# Side-chain swaps in a nanobody against an LpdD-like protein

The target is an LpdD-like chaperone-like domain-containing protein from Eubacteriales.

Target sequence: MDLEVKVGSAPCAVRLILTTTQGRGLCGFLTGGEAHVGGVAYAVPRPKSSGEGLIADLSTICGPGHKDVYAAQTVAKQLCLATNETVCICAGLHLDHASQAQIKEMMDNCTQAAQQAAEAYKKMGGQ

Starting nanobody, numbered sequentially along the chain: QVQLQESGGGLVQAGGSLRLSCAASGSTLSNYMVGWYRQAPGKEREQVAGILTSGVTIYADSVKGRFTISRDNDTVYLQMNSLKPEDTAVYYCAATYEDEPFLEENVAYWGQGTQVTVSS

The predicted pose of the binder on its target:
Amino acid sequence: MDLEVKVGSAPCAVRLILTTTQGRGLCGFLTGGEAHVGGVAYAVPRPKSSGEGLIADLSTICGPGHKDVYAAQTVAKQLCLATNETVCICAGLHLDHASQAQIKEMMDNCTQAAQQAAEAYKKMGGQ
Amino acid sequence: QVQLQESGGGLVQAGGSLRLSCAASGSTLSNYMVGWYRQAPGKEREQVAGILTSGVTIYADSVKGRFTISRDNDTVYLQMNSLKPEDTAVYYCAATYEDEPFLEENVAYWGQGTQVTVSS
């Protein structure tokens, strides 16, 4: 089953396509502006050694630009902690001549996309 | 009381397209989670697509990439492209209250259904 989440408006809109596996992990493609493969993050949920709550063990693969991997790990971690599932996110975010405000807006939209995806997943009976 | 009416069903050749519509009388669909379900002869009814009040869309693996659900205020649409004989079924629009789980057992209102037939 696929979820599609769209947040924001041009030119800072982001899109998250998330494939579900009925509790065996989530795999997603996070794009904004010019879609591409820029970075990958893999998050595995683990109980905190301090006793309560979850931690996400992150692994990343960077392309030439570091912003895509930062977006991928932010979304992967957020989904991993919200769902208690392994999450893999590929991200490709690019806007020509982006201002600092536009970059911040795109990153905020990524966080909101992860939140909406987690909520939708729970409504479908996800763990 | 909400009554749902599907339209746009019919006969189509394999590889063709159809667009289904779902409209509510006495209310708007904008406050509901809306699903499209289908039931083929001798099979259990299955959800093929849904749209949440947030605008998040959901697709079954059997239709992803071919079907698109959308909402225009009071009407929900299902665009069906690259149709296959396996898509032959009665298609039902279904509305669920937003404070319920988005599951078939929590559907508050069903449409009467519209027949889609895909010939080879």

All structures and binding outcomes here are computed, not measured.

## p.Leu52Phe and p.Pro101Lys

The binder's Leu52, in CDR2, rests against target Ala120, while Pro101, in CDR3, grazes target Lys123. Swapping both is predicted to improve binding, and this variant becomes the running best. Phe52 spreads across the target helix at Ala120, Lys123 and Met124, Lys101 lies against Lys123, and binder Val56 now reaches target Gln116. Fuller coverage of the helix probably helps, though neither swap is tested alone.

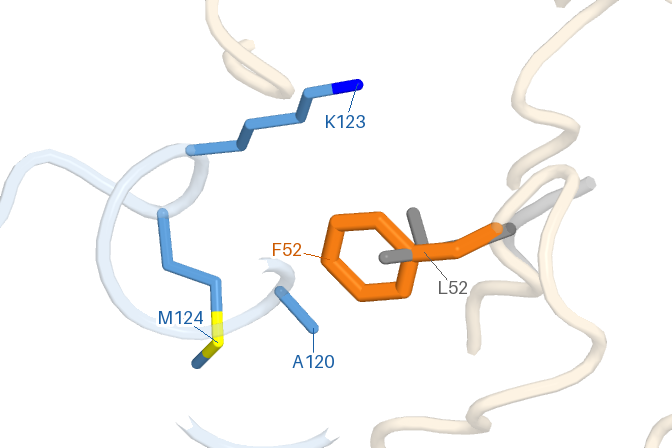
p.Leu52Phe beside target Ala120, Lys123 and Met124, with the old side chain gray, the new one orange and target residues blue. The close-ups each come from a single predicted structure, whose polar contacts are dashed; only those that persist from model to model count as bonds in the text.

## p.Tyr59Phe and p.Leu103Phe

Tyr59, in CDR2, forms a backbone hydrogen bond with target Asp2, and CDR3's Leu103 brushes target Met124 and Gly125. Predicted binding is essentially unchanged, so the running best stands. Phe59 keeps the bond, which needs no hydroxyl. Phe103 sits more snugly against Met124 and Gly125, to no evident benefit.

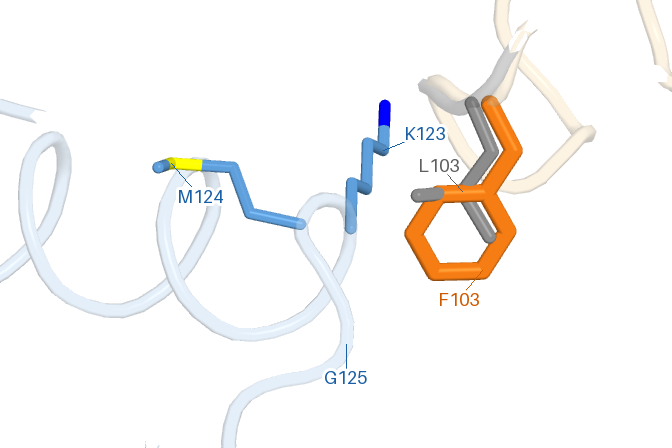
p.Leu103Phe near target Lys123, Met124 and Gly125.

## p.Thr57Pro and p.Tyr59Lys

Binder Thr57 and Tyr59 pair backbone to backbone with Glu4 and Asp2 of a target strand. This variant is far less likely to bind, by the model, which finds no reliable placement for it. Proline lacks an amide hydrogen and bends strands, making it the likelier culprit.

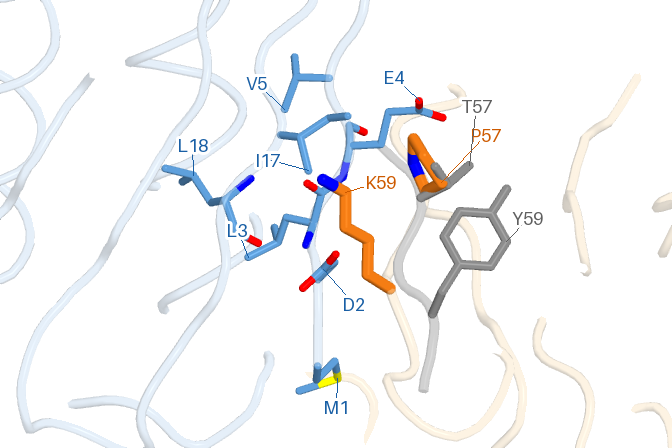
p.Thr57Pro and p.Tyr59Lys, overlaid on the earlier pose along target Met1 to Val5.

## p.Ile58Lys and p.Glu98Asp

Ile58, in CDR2, nestles among target Met1, Leu3 and Met124, and CDR3's Glu98 has a backbone hydrogen bond to target Lys123. The pair is predicted to be very harmful. The binding pose becomes uncertain, plausibly because a charged lysine suits that greasy patch poorly.

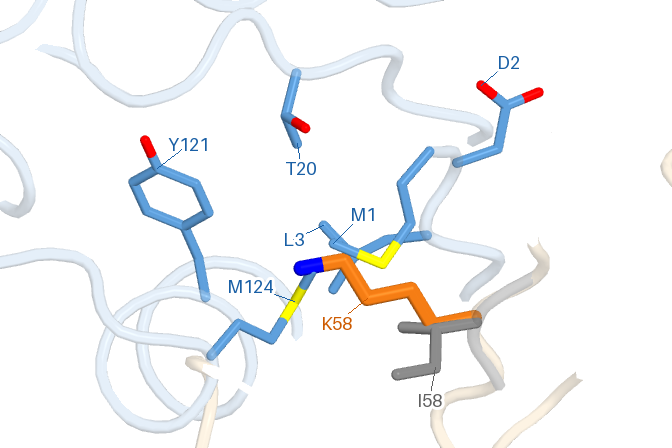
p.Ile58Lys, overlaid on the earlier pose near target Met1, Leu3 and Met124.

## p.Ile58Phe and p.Tyr59Gly

Binder Ile58 covers target Met1, Leu3 and Met124, and Tyr59 bonds to the backbone of target Asp2. These swaps are predicted to be harmless, and the running best stays. Phe58 covers the same hydrophobic patch, while Gly59 only skims Met1 and Asp2. The tyrosine ring appears dispensable.

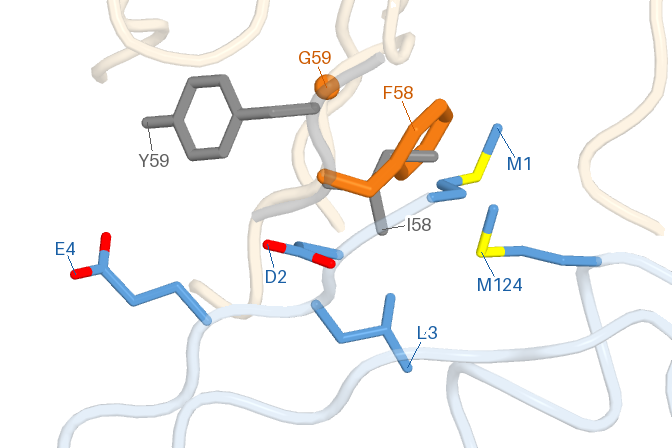
p.Ile58Phe and p.Tyr59Gly beside target Met1, Asp2, Leu3 and Met124.

## p.Phe52Asn and p.Ser54Asp

In CDR2, Phe52 spans target Ala120, Lys123 and Met124, and Ser54 just reaches target Gln116. Predicted binding is sharply reduced. No dependable pose emerges. Asparagine gives up the ring's nonpolar surface, and an aspartate beside the helix may add the cost of shedding water.

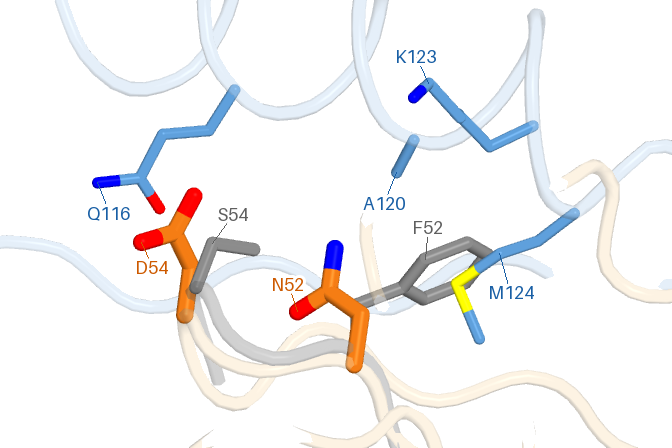
p.Phe52Asn and p.Ser54Asp near target Gln116, Ala120, Lys123 and Met124.

## p.Phe52Leu and p.Lys101Arg

Binder Phe52 lies over target Ala120, Lys123 and Met124, with Lys101 also against Lys123. The swaps are predicted to impair binding severely. Leu52 holds only Ala120, Arg101 merely skirts target Lys122 to Gly126, and binder Val56 loses target Gln116. Binder Glu100 gains a backbone hydrogen bond to Lys123, apparently too little to offset the looser fit.

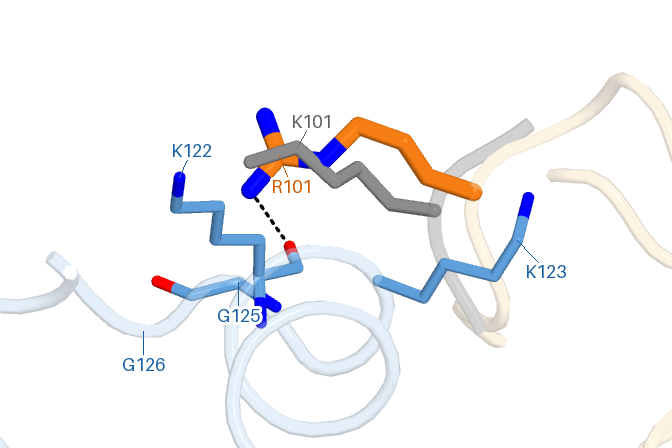
p.Lys101Arg near target Lys122, Lys123, Gly125 and Gly126.

## p.Ile58Arg and p.Glu100Ile

Binder Ile58 occupies the target's Met1, Leu3 and Met124 patch, whereas CDR3's Glu100 hardly meets target Lys123. By the model, the variant is much less likely to bind. Its placement is unresolved, consistent with the patch again rejecting a charge, although Ile100 may contribute.

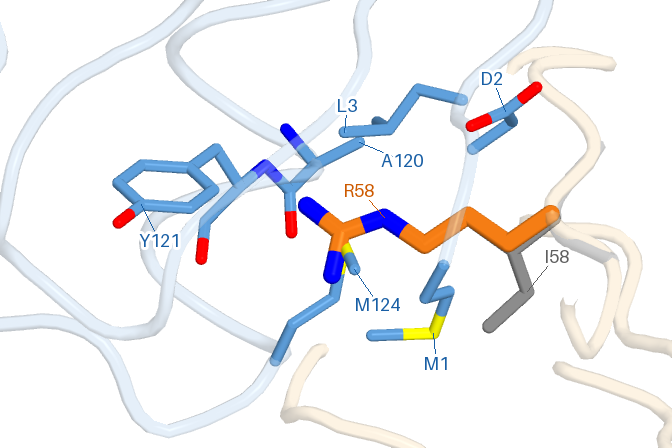
p.Ile58Arg, overlaid on the earlier pose near target Met1, Leu3 and Met124.

## p.Phe52Leu and p.Tyr97Pro

Binder Phe52 contacts target Ala120, Lys123 and Met124, while CDR3's Tyr97 has no lasting target contact. Predicted binding stays about level, leaving the running best in place. Leu52 touches Ala120 and Lys123, Pro97 stays clear, and binder Glu100 gains a backbone hydrogen bond to Lys123. Leucine can therefore serve here, which casts suspicion on Arg101 in the earlier pairing.

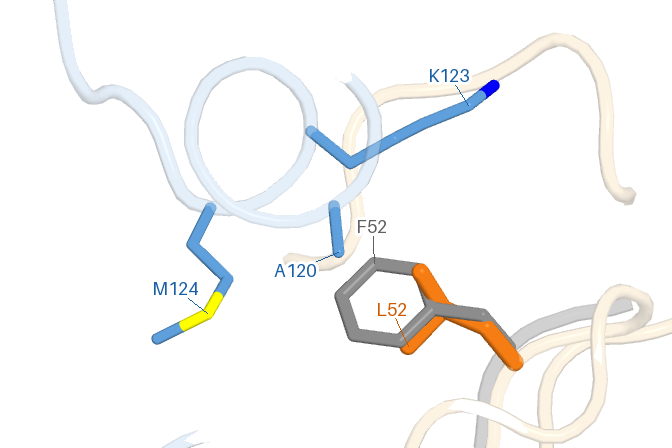
p.Phe52Leu beside target Ala120, Lys123 and Met124.

## p.Val56Leu and p.Tyr59Glu

CDR2's Val56 sits between target Val5 on the strand and Gln116 and Ala120 on the helix, and Tyr59 bonds to target Asp2's backbone. Together the swaps are predicted to be strongly harmful. The model cannot settle on a pose. Leucine may crowd the gap, or glutamate may repel target Asp2 and Glu4.

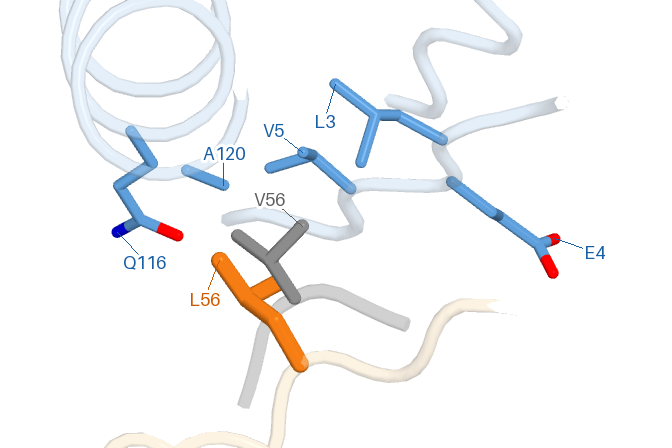
p.Val56Leu near target Leu3, Val5, Gln116 and Ala120.

## p.Val56Lys and p.Ile58Trp

Binder Val56 touches target Val5, Gln116 and Ala120, and Ile58 touches target Met1, Leu3 and Met124. Predicted binding is greatly reduced, with no trustworthy pose. Lysine brings charge into a mostly nonpolar gap and tryptophan may be too bulky, so either could be responsible.

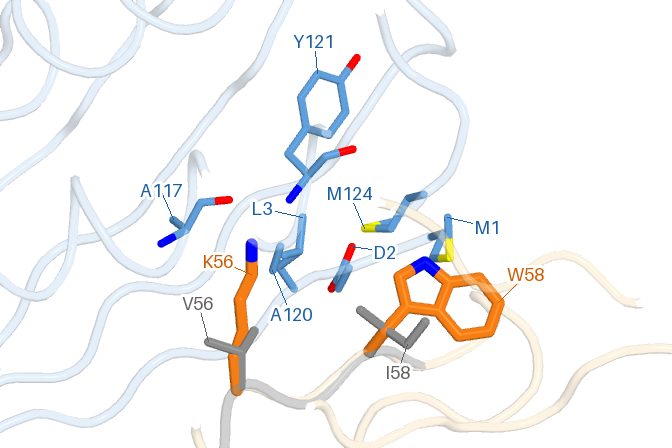
p.Val56Lys and p.Ile58Trp, overlaid on the earlier pose near target Met1, Leu3, Ala120 and Met124.

## p.Met33Phe and p.Leu103Pro

Met33, in CDR1, leans on target Lys123, and Leu103 lightly touches target Met124 and Gly125. This combination is predicted to impair binding heavily. Neither new residue keeps steady contact, and binder Lys101 leaves Lys123, which now forms a salt bridge with binder Glu98. The rigid ring or the proline may distort the loops around that lysine.

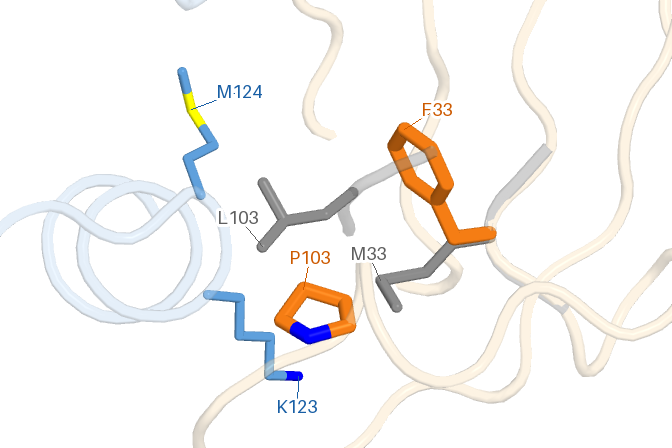
p.Leu103Pro and p.Met33Phe near target Lys123 and Met124, with the old binder overlaid on the new pose.

## p.Ile58Leu and p.Glu105Arg

Binder Ile58 rests on target Met1, Leu3 and Met124, while CDR3's Glu105 makes no consistent contact. The variant is more likely to bind, by the model, and becomes the running best. Leu58 keeps the same partners, binder Phe52 now reaches target Leu3, and Arg105 grazes target Gly126. Leucine's different branching may tighten the hydrophobic cluster, though the charge reversal could also matter.

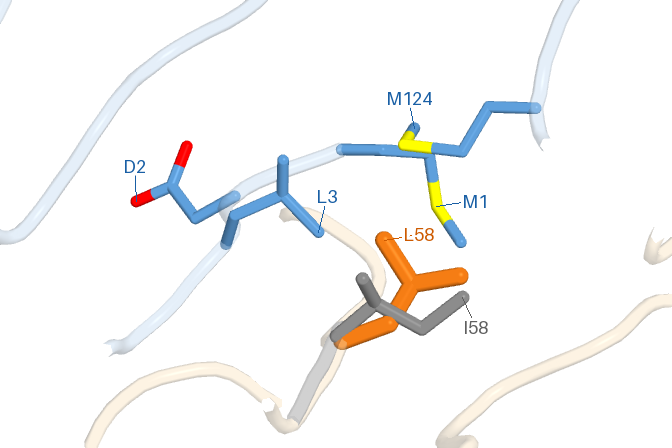
p.Ile58Leu beside target Met1, Leu3 and Met124.

## p.Phe52Ile and p.Tyr59Phe

Binder Phe52 now bridges target Leu3, Ala120 and Lys123, and Tyr59 still pairs with target Asp2. Predicted binding is reduced. Ile52 reaches only Ala120, although binder Phe102 settles against Lys123. Phe59 keeps its backbone bond and was tolerated earlier, so isoleucine's shorter reach is the probable cause.

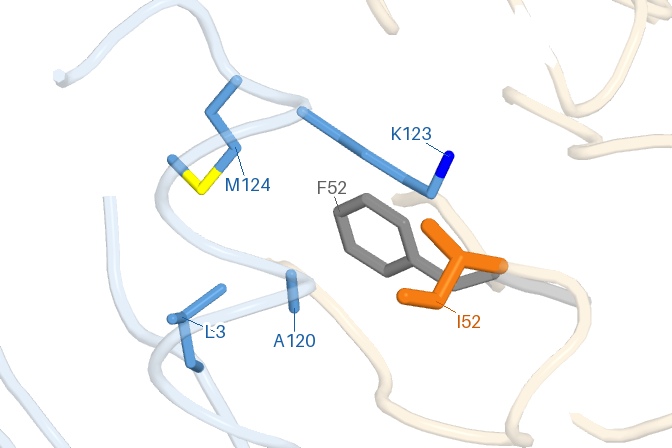
p.Phe52Ile near target Leu3, Ala120, Lys123 and Met124.

## p.Val56Asn and p.Glu100Asp

Binder Val56 is surrounded by target Leu3, Val5, Gln116 and Ala120, while Glu100 brushes target Lys123. The model makes this variant far less likely to bind. Asn56 keeps Val5 and hydrogen bonds to Gln116, but binder residues 52, 56 and 58 all lose target Leu3. Asp100 remains peripheral, suggesting that the new bond is a poor trade for the hydrophobic cluster.

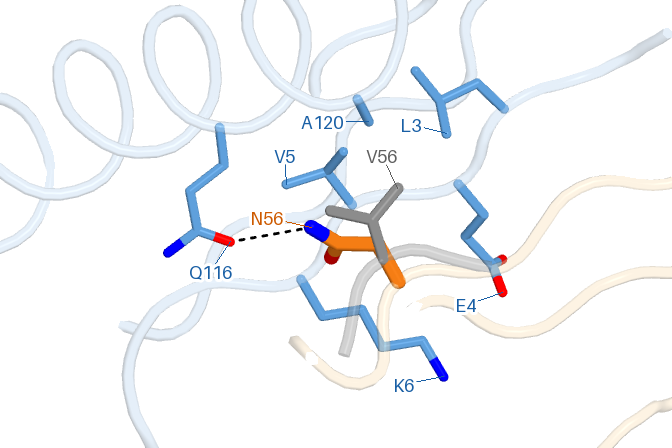
p.Val56Asn near target Leu3, Val5, Gln116 and Ala120.

## p.Leu58Lys and p.Leu103Asn

Binder Leu58 covers target Met1, Leu3 and Met124, and Leu103 skims target Met124 to Gly126. The swaps are predicted to be very harmful. Lys58 keeps the methionines but loses Leu3, while Asn103 hydrogen bonds to Gly126's backbone. As before, charge at 58 is the leading suspect.

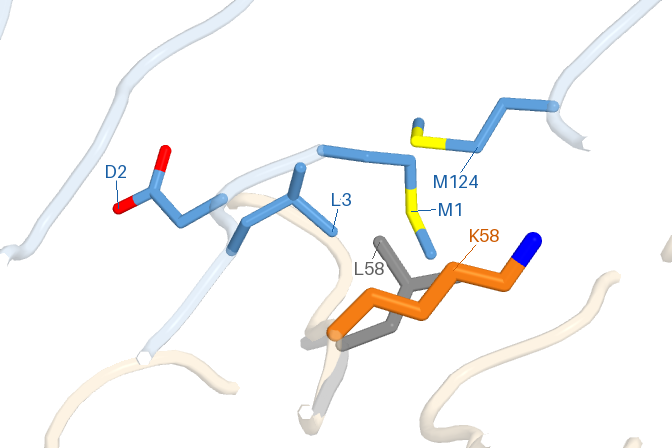
p.Leu58Lys beside target Met1, Leu3 and Met124.

## p.Tyr59Lys and p.Phe102Ile

Binder Tyr59 and CDR3's Phe102 form backbone hydrogen bonds with target Asp2 and Lys123, respectively. Predicted binding is about the same, and the running best holds. Both bonds survive, which probably explains the tolerance. Binder Lys64 loses its close fit to Asp2, and Lys101 trades a hydrogen bond with target Lys122 for contact with Gly125. That Lys59 is accepted points further to Pro57 in their earlier pairing.

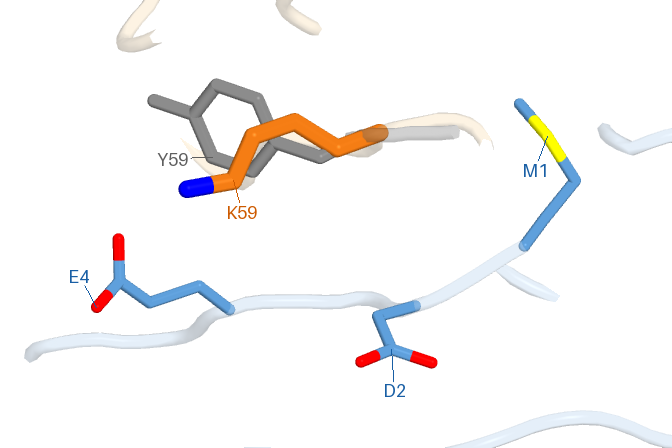
p.Tyr59Lys near target Met1, Asp2 and Glu4.

## p.Thr57Ser and p.Glu98Lys

Binder Thr57 pairs with the backbone of target Glu4, and Glu98 has a backbone hydrogen bond to target Lys123. The pair is predicted to be helpful, giving a new running best. Both bonds persist, and Ser57 adds another hydrogen bond to Glu4. That may secure the strand pairing, while the contacts reveal no particular role for Lys98's charge.

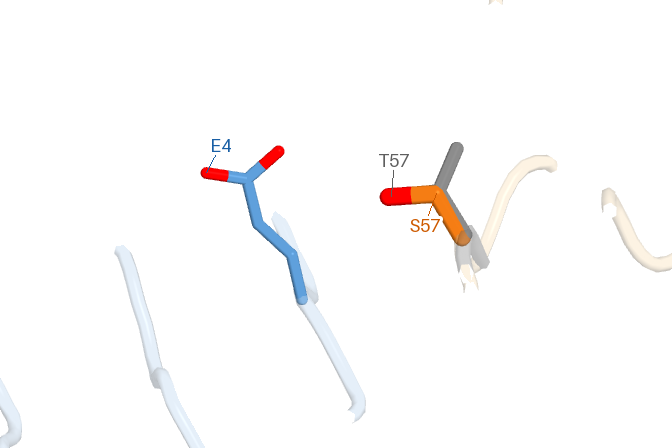
p.Thr57Ser beside target Glu4.

## The final design and what the target wants

The overall best carries p.Leu52Phe, p.Thr57Ser, p.Ile58Leu, p.Glu98Lys, p.Pro101Lys and p.Glu105Arg. By the model, it is far more likely to bind than the starting nanobody, and its interface is confidently predicted.

Final sequence: QVQLQESGGGLVQAGGSLRLSCAASGSTLSNYMVGWYRQAPGKEREQVAGIFTSGVSLYADSVKGRFTISRDNDTVYLQMNSLKPEDTAVYYCAATYKDEKFLERNVAYWGQGTQVTVSS

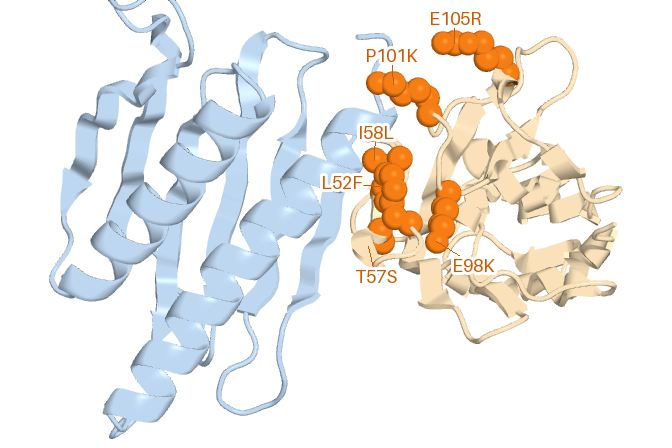
The final complex, with the target pale blue, the binder pale orange and side chains that differ from the start as orange spheres.

The predictions favor a hydrophobic CDR2 face between the target's first strand and last helix. Binder position 52 does best with phenylalanine, reaching target Leu3, Ala120 and Lys123, though leucine can serve. Position 56 favors compact valine, and 58 a medium-sized nonpolar residue such as leucine against target Met1, Leu3 and Met124.

Binder residues 57 and 59 pair with the backbone of target Glu4 and Asp2. Serine suits 57, while 59 accepts varied side chains, and framework Lys64 adds a salt bridge to Asp2. Around target Lys123, the favored design has Met33 and Lys101 alongside the side chain, with backbone hydrogen bonds from Lys98 and Phe102.

Since every swap came with a partner, the cautions are inferences. The predictions argue against polar or charged residues at 52, 56 and 58, and against proline at 57. They also suggest care with extra bulk at 33 or 56, tryptophan at 58, glutamate at 59, arginine at 101 and proline at 103.